A binder at this site has to cover exposed aromatic side chains while accommodating the acidic and polar groups among them, which are costly to take out of water. The target is a MoaF-like domain-containing protein from Comamonas, and the binder is an antibody Fv. Every structure and binding outcome here is a computed prediction, not a measurement.

Target sequence: MHYTGALLGREAVIQFPESTAQVRYSVRGDLHWCVTDKNGNVTQGNERLSYLQLSDTLHFLNWIEKTGFTVSQVIDTENGTVKAFWSYADEFSERGHRASMFVDGTFHFV

Starting design: VH: EVQLVQSGAEVKKPGSSVKVSCKASGGSAKPFLTSWVRQAPGQGLEWMGGIIPSSGTANYAQKFQGRVTITADESTSTAYMELSSLRSEDTAVYYCARWQYIGRELQISWGQGTLVTVSS VL: NFMLTQPHSVSESPGKTVTISCTRSSGSFGSNGAYWYQQRPGSAPTTVIYRNSFRQSGVPDRFSGSIDSSSNSASLTISGLKTEDEADYYCQSLDDSLKALVFGGGTKLTVL

The two are predicted to dock like this:
């Protein structure tokens, strides 16, 4: 697991179309996330982060949540953008009972 | 929360058809299943069928195969269930149930139910 | 194709714990999932548990779900029973080969 990169020790807000995520990247490379949906419902979790800094401004973060929800995302700290691939359980999918989506977001340090 | 609003109660004659709608409001996410379940007076829940947006296919319980048609209109977030060749034993409350993710969690939401009464 | 078998009724006193069983006749619960719905008299069902043990948002912690693979059964456990928990409870599982849902017959919970 790689822990090097400019995000470690920082906090940020990621705005997605349907939710807002408050995230904290510990100096040890763990992720703490807190998501508020459109209705004000709050969920949170702690994840072991697979993190690779790709350039001065591009960061590749990956994790698997205890529900099996899987996130691969690239954060562009220069432009304040997030591109994420979400994979999640879908019993009705012919692709190994998984479905996925791409989600765009904005990223801002706190 | 996604709110599901179903069409109003209907009284039908034997041999006719009924089409029940189920409209989702407040939601922008697509469901991965919209299921139809009915409940005759004093009875339990009985699955009729469902539609899977990812494949665009509908699946039906064997009991209803040939009599039920389930469709969806993604532009209006509305699912439909049509039951044909109605009989008195089709008198029931018809529910839709919508399976979708809200954030990182699955939510299975239920409509309020539509009473269909089949009588001569 | 398979059946889900639930007791017809269970009862227990306020403040106590009740467990409602659901036995699947063939195919594994664990890989197909157990789902639990509550239906109060005169109301639409609401979802309590999905995928064996996850509570749907808004469901109190006193509701929990589990699987016993050796008996191929699912259980809904309600601790700290309240009078408002009096309802019918349905289990449901998936028939993966048919992409179909199968419901149990329902259990009437009485809180005395």
């Amino acid at each position: 697991m790689h822990y090097t990169g400019a995000l470690l020790g920082r906090e940020a807000v990621i705005q997605f179309p349907e939710s807002t995520a408050q995230v904290r990247y510990s100096v040890r490379g763990d992720l703490h996330w807190c998501v508020t949906d459109k209705n004000g419902n709050v969920t949170q979790g702690n994840e072991r982060l697979s993190y690779l800094q790709l350039s001065d401004t591009l960061h590749f973060l990956n994790w698997i949540e205890k529900t099996g929800f899987t996130v691969s995302q690239v954060i562009d700290t220069e432009n304040g953008t997030v591109k994420a691939f979400w994979s999640y359980a879908d019993e009705f999918s012919e692709r190994g009972h998984r479905a996925s989506m791409f989600v765009d977001g904005t990223f801002h340090f706190v | 929360e996604v709110q599901l609003v179903q069409s109003g109660a209907e009284v039908k004659k034997p041999g006719s058809s009924v089409k029940v709608s189920c409209k989702a409001s407040g939601g922008s996410a697509k469901p991965f299943l919209t299921s139809w379940v009915r409940q005759a007076p004093g009875q339990g829940l009985e699955w009729m069928g469902g539609i899977i947006p990812s494949s665009g296919t509908a699946n039906y319980a064997q009991k209803f195969q040939g009599r039920v048609t389930i469709t969806a209109d993604e532009s209006t977030s509305t699912a439909y269930m049509e039951l044909s060749s109605l009989r008195s034993e089709d008198t029931a409350v018809y529910y839709c149930a919508r399976w979708q993710y809200i954030g990182r969690e699955l939510q299975i939401s239920w409509g309020q139910g539509t009473l269909v009464t089949v009588s001569s | 194709n398979f059946m889900l078998t639930q007791p017809h009724s269970v009862s227990e006193s306020p403040g106590k714990t009740v467990t409602i069983s659901c036995t699947r006749s063939s195919g594994s619960f664990g890989s197909n999932g157990a789902y639990w719905y509550q239906q109060r008299p005169g109301s639409a069902p609401t979802t309590v548990i999905y995928r064996n043990s996850f509570r749907q948002s808004g469901v109190p912690d006193r509701f929990s779900g589990s699987i016993d693979s050796s008996s191929n059964s699912a259980s809904l456990t309600i601790s700290g029973l309240k009078t408002e928990d009096e309802a019918d409870y349905y289990c449901q599982s998936l028939d993966d080969s048919l992409k179909a849902l199968v419901f149990g017959g329902g259990t009437k919970l009485t809180v005395l």

Numbering is sequential along each chain, with no antibody scheme. Binder residues are marked VH or VL, and unmarked residues are the target's. Each round mutates the reference, the best design so far, and is compared with it.

Round 1 makes VH R104S in CDR-H3. The arginine lies against W33, E65 and F69 and forms a salt bridge with E65. The variant's predicted grip on the target loosens sharply. No reliable bound arrangement emerges, but serine has neither the reach to cover the rings nor the charge to pair with the glutamate, and both losses probably matter.

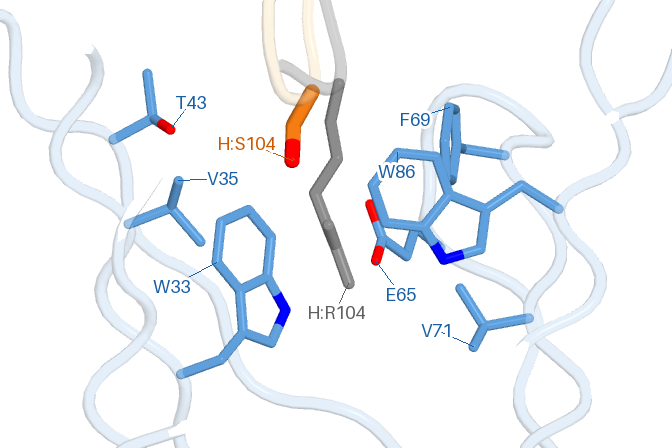
VH R104S laid onto the earlier design's pose near W33, E65 and F69, with the old side chain gray, the new one orange and target residues blue. Throughout, dashed lines are the polar contacts of just the one model drawn; the text counts only contacts that most of the models share.

Round 2 tests VH Y101W + VL D96S. The CDR-H3 tyrosine rests on Y88 and hydrogen-bonds to the A89 backbone, while the CDR-L3 aspartate hydrogen-bonds to H97. Carrying both mutations, the binder forms a modelled interaction far weaker than that of the reference. Its placement is uncertain. Tryptophan's extra bulk and missing hydroxyl are plausible causes, though this pair cannot separate the two mutations.

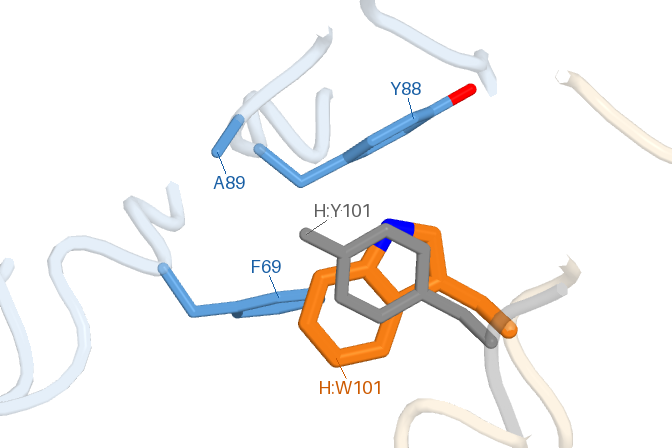
VH Y101W with target residues F69, Y88 and A89.

Round 3 makes VL L94I + VL D96P in CDR-L3, where the leucine touches E91 and F92 and the aspartate bonds to H97. The model says the pair leaves the interface about as strong as before, and the reference stays. Isoleucine keeps the leucine's contacts, while proline only grazes H97, which suggests that the aspartate's hydrogen bond is dispensable.

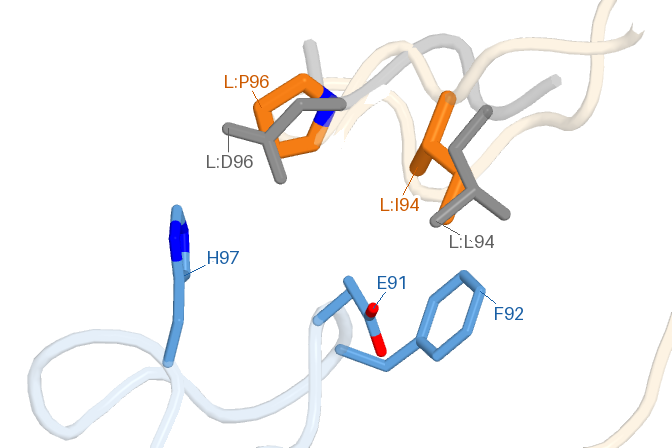
VL L94I + VL D96P with target residues E91, F92 and H97.

Round 4 introduces VL Y35L + VL R51Q. The CDR-L1 tyrosine hydrogen-bonds to E91. The CDR-L2 arginine forms a salt bridge with E91, rests on A89 and bonds to its backbone. The computed call on binding is strongly unfavorable, and the complex has no dependable geometry. Removing a hydroxyl and a countercharge together probably leaves E91 poorly compensated.

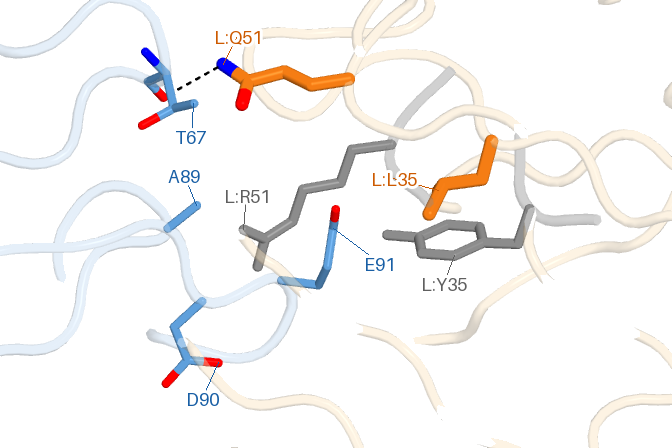
VL Y35L + VL R51Q near T67, A89, D90 and E91.

Round 5 combines VH S54D + VH Y101W. The CDR-H2 serine has no consistent target contact, and the tyrosine engages Y88 and A89. Should the binder carry both, its affinity is predicted to fall steeply. The model cannot settle on a binding mode. Tryptophan now appears in two poor variants with different partners, making it the likelier cause, although it is not tested alone.

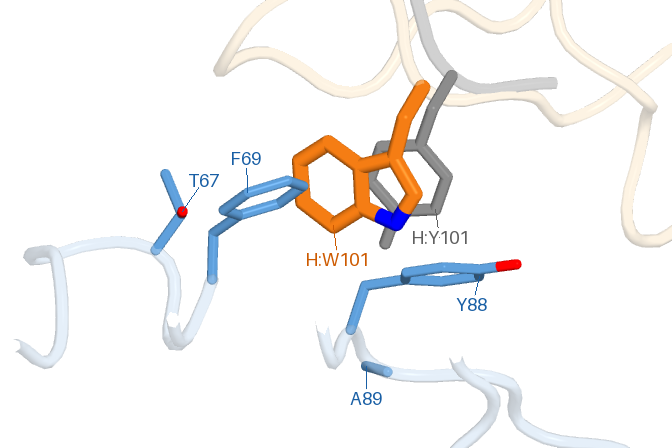
VH Y101W beside T67, F69, Y88 and A89.

Round 6 makes VL L94F, replacing the leucine that lies against E91 and F92. The mutation is expected to leave the strength of the complex essentially unchanged, and it is not kept. Phenylalanine touches the same residues, and VL S31 gains packing and a hydrogen bond with H97, to no evident benefit. The position seems to accept hydrophobic side chains of several shapes.

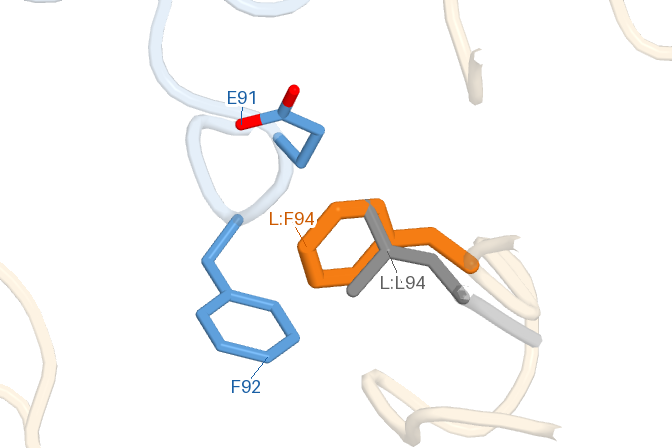
VL L94F with target residues E91 and F92.

Round 7 tests VL L94F + VL K99R. The leucine touches E91 and F92, while the lysine, also in CDR-L3, lies on F92 and hydrogen-bonds to the E91 backbone. The variant's modelled grip loosens. Phenylalanine keeps the leucine's contacts, and VL L101 now meets F92. Arginine stays on F92, moves its hydrogen bond to that residue's backbone and adds a salt bridge with E94. Since VL L94F alone is neutral, the arginine is implicated, though these contacts do not explain the loss.

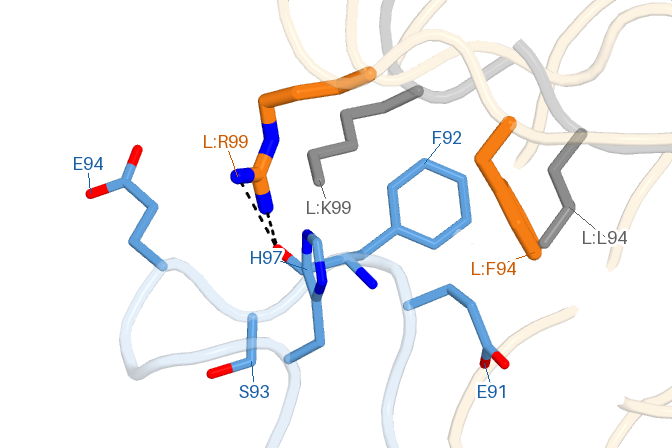
VL L94F + VL K99R near E91, F92, E94 and H97.

Round 8 makes VH F32H in CDR-H1, where the phenylalanine sits against D90. With this mutation, the binder's predicted interaction is much weaker than that of the reference. There is no trustworthy structure to inspect. Histidine keeps a flat ring but is much more polar, so the position may need a nonpolar surface despite its acidic neighbor.

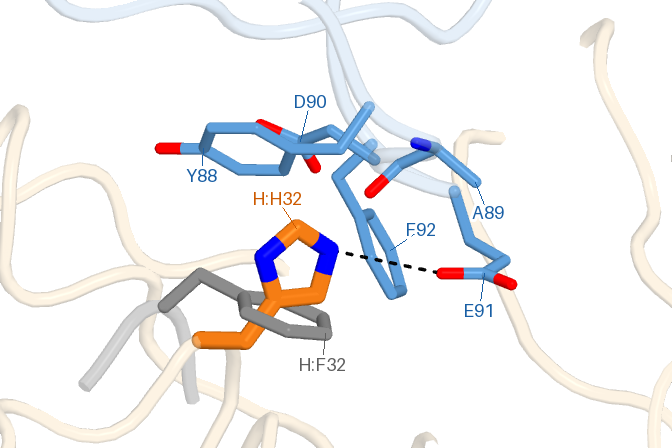
VH F32H beside the target stretch from Y88 to F92.

Round 9 makes VH K30I, at a CDR-H1 lysine with no lasting target contact. The model says this strengthens the interface, and the variant becomes the reference. Isoleucine settles against Y88 and M101. VH Y101 also reaches F69 and VH R104 reaches T67 and W86, while VL R51 loses its packing with A89 and VL F54 leaves T67. The likely gain is burial of a hydrophobic patch that the charged lysine leaves unused.

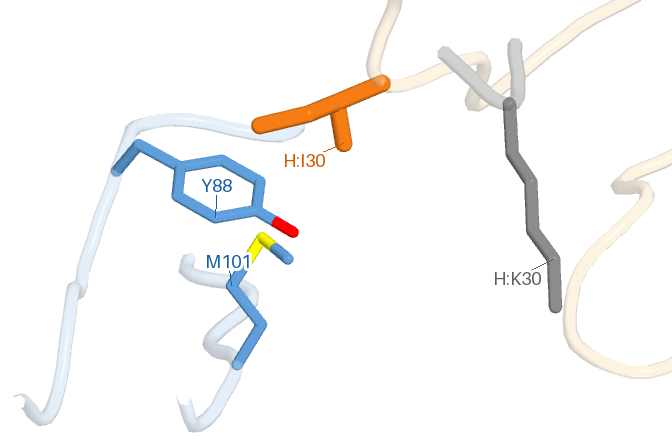
VH K30I near Y88 and M101, with the old binder laid onto the new pose.

Round 10 introduces VH F32D + VH Y101F. In the new reference, the phenylalanine touches D90 and F92, and the tyrosine touches F69 and Y88 and bonds to the A89 backbone. The predicted effect on binding is strongly unfavorable, with no well-defined complex. A carboxylate next to D90 probably brings repulsion, and losing the tyrosine hydroxyl may cost the backbone bond. Either could account for the result.

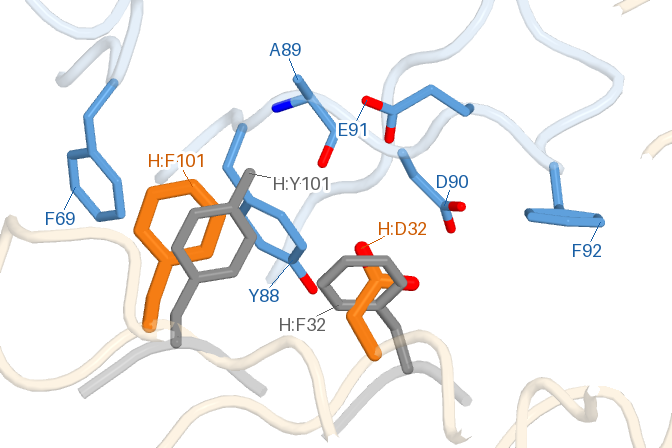
VH F32D + VH Y101F near F69, Y88, A89, D90 and F92.

Round 11 makes VH L33I, at the CDR-H1 leucine that rests on F92. Should the binder carry it, its computed affinity will drop a long way. The binder can no longer be placed with confidence. The two side chains are equal in size and similarly hydrophobic, so shape is the probable issue: isoleucine branches closer to the backbone.

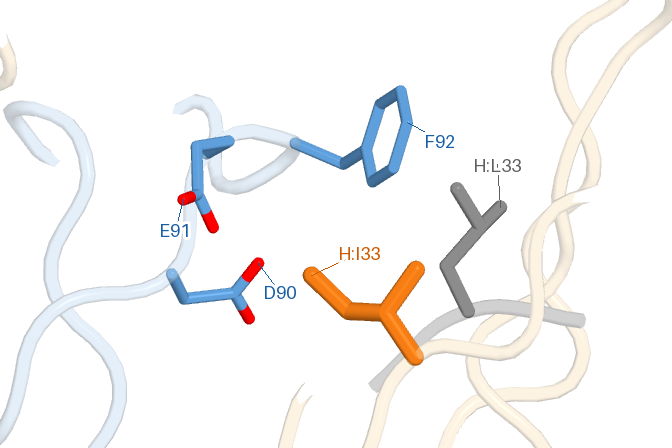
VH L33I with target residues D90, E91 and F92.

Round 12 makes VH S28K, at a CDR-H1 serine that just brushes E18. This is expected to weaken the complex. Lysine lies against E18 without forming a salt bridge, and VH R104 loses T67. The new contact may be too small a return for restraining a long, flexible side chain.

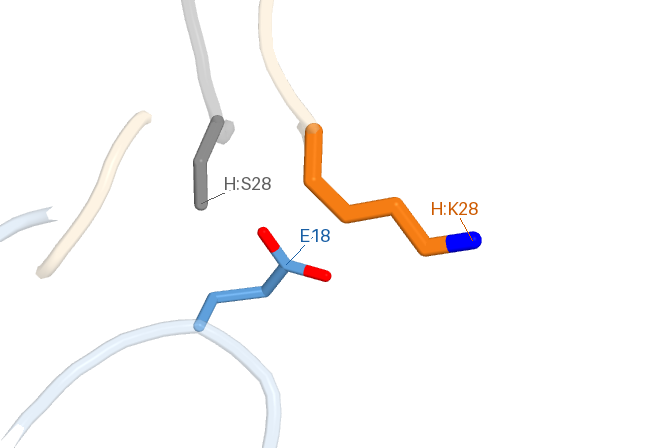
VH S28K beside target residue E18.

Round 13 tests VH L33M + VH Y101F. The leucine contacts F92, and the tyrosine contacts F69, Y88 and the A89 backbone. The variant's predicted grip loosens greatly. Methionine still meets F92, but phenylalanine keeps only Y88, losing both F69 and the hydrogen bond. VH R104 leaves T67 and W86, while VL R51 regains its packing with A89. This fits a role for the tyrosine hydroxyl, although VH L33 is itself sensitive and methionine may share the blame.

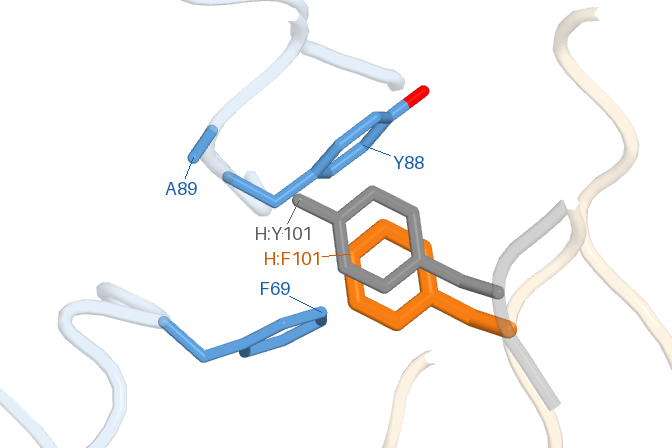
VH Y101F with target residues F69, Y88 and A89.

Round 14 combines VL R51F + VL K99E. The arginine bonds to the A89 backbone and pairs with E91, and the lysine lies on F92. Carrying the pair, the binder forms a far weaker modelled interaction than the reference does, and its position is unresolved. Two positive charges vanish and a negative one appears beside the loop bearing D90, E91 and E94, so electrostatic mismatch is a reasonable inference.

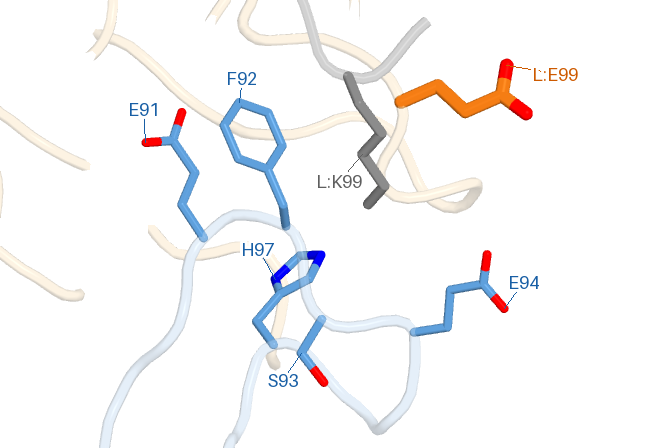
VL K99E near E91, F92, E94 and H97.

Round 15 makes VH G103V + VH E105R in CDR-H3. The glycine scarcely reaches F69, and the glutamate has no stable contact. The model says the pair strengthens the interface, and both mutations join the reference. Valine lies against V35, D37, N41 and T43, with a backbone hydrogen bond to T43, and arginine touches T43 and T67. Elsewhere, packing appears between VH I102 and N41, VL R51 and A89, and VL F54 and T67, while VH W99 loses F92 and VH R104 loses T67 and W86. Wider coverage of the strands and a charge better suited to an acidic site may both help, but their shares are unknown.

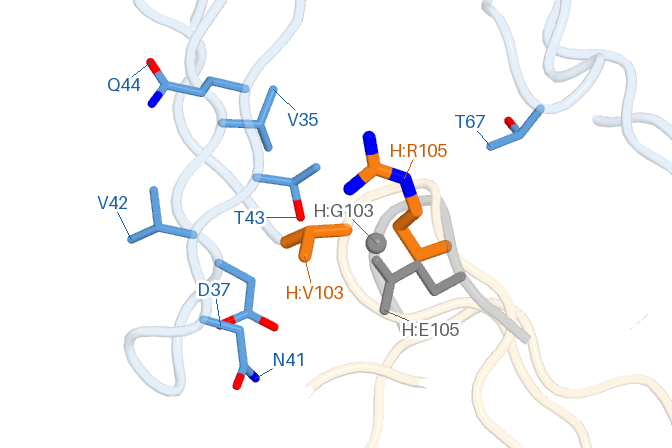
VH G103V + VH E105R near V35, D37, N41, T43 and T67.

Round 16 makes VH F32L, replacing the phenylalanine against D90. The computed call on binding is favorable, and the mutation is carried forward. Leucine keeps the D90 contact, and VH W99 returns to F92 as VL K99 leaves it. Read alongside histidine and aspartate, this suggests that the position needs nonpolar character more than a ring, and that a smaller hydrophobe fits more easily.

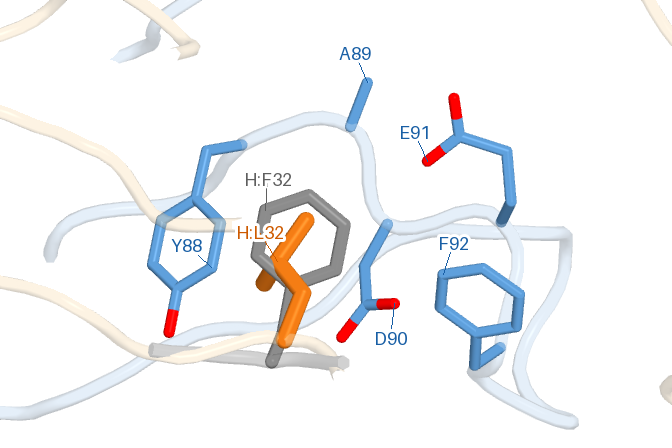
VH F32L beside the target stretch from Y88 to F92.

Round 17 tests VH Y101N + VL R51W. The tyrosine touches F69 and Y88, the arginine touches A89 and pairs with E91, and both bond to the A89 backbone. With these mutations, affinity is predicted to fall sharply. Asparagine retains Y88 and the backbone bond but loses F69. Tryptophan lies against E91 and H97 with neither of the arginine's polar interactions. Other contacts shift too: VH R104 gains a backbone hydrogen bond to T67, for example, while VH I52 loses F92 and VH W99 loses E91. The missing salt bridge and reduced aromatic packing are both plausible causes.

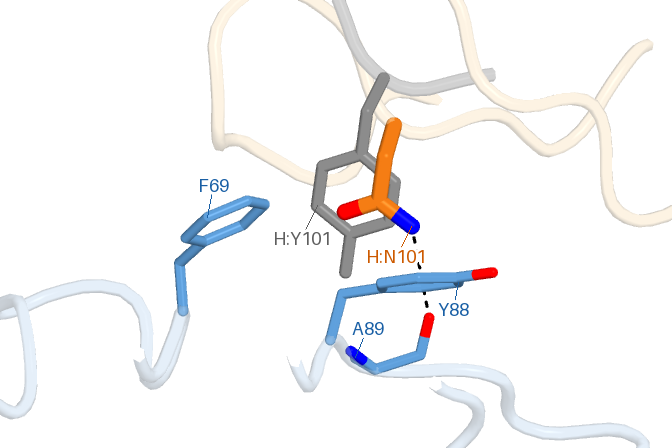
VH Y101N with target residues F69, Y88 and A89.

The best design overall is that of round 16, carrying VH K30I + VH F32L + VH G103V + VH E105R with VL unchanged. It is predicted to bind far better than the start, and its interface is modelled with confidence.

Final design: VH: EVQLVQSGAEVKKPGSSVKVSCKASGGSAIPLLTSWVRQAPGQGLEWMGGIIPSSGTANYAQKFQGRVTITADESTSTAYMELSSLRSEDTAVYYCARWQYIVRRLQISWGQGTLVTVSS VL: NFMLTQPHSVSESPGKTVTISCTRSSGSFGSNGAYWYQQRPGSAPTTVIYRNSFRQSGVPDRFSGSIDSSSNSASLTISGLKTEDEADYYCQSLDDSLKALVFGGGTKLTVL

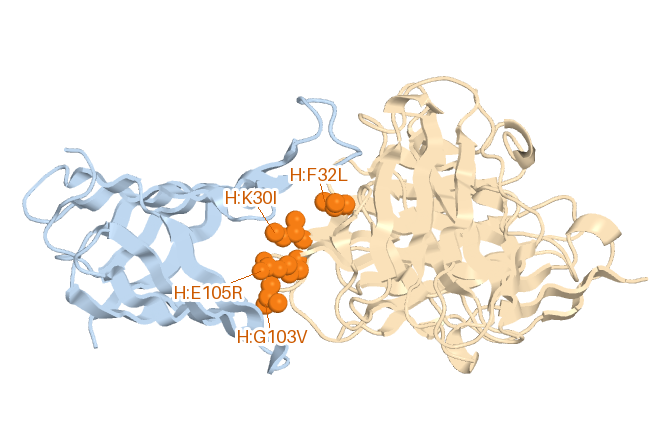
The whole final complex, with the target pale blue, the binder pale orange and side chains that differ from the start shown as orange spheres.

On the target's strands, the predictions favor hydrophobic cover with well-placed polar groups. VH I30 covers F69, W86, Y88 and M101. VH Y101 supplies a ring for F69 and Y88 and a hydrogen bond to A89, and VH R104 supplies a long cationic side chain for W33, E65 and F69. VH V103 and VH R105, supported only as a pair, extend the interface toward T43.

At the acidic loop, they favor leucine at VH 32 and VH 33, against D90 and F92, and a hydrogen-bond donor and a positive charge for E91, from VL Y35 and VL R51. VL 94 and VL 96 appear more permissive. The predictions argue against polar residues at VH 32, isoleucine at VH 33, shortening VH R104 and stripping positive charge from beside the loop. Every variant replacing VH Y101 or VL R51 also fares far worse, though always with a second mutation. Positive charge is no general remedy, since VH S28K and VL K99R both reach a target glutamate in variants predicted to bind less well.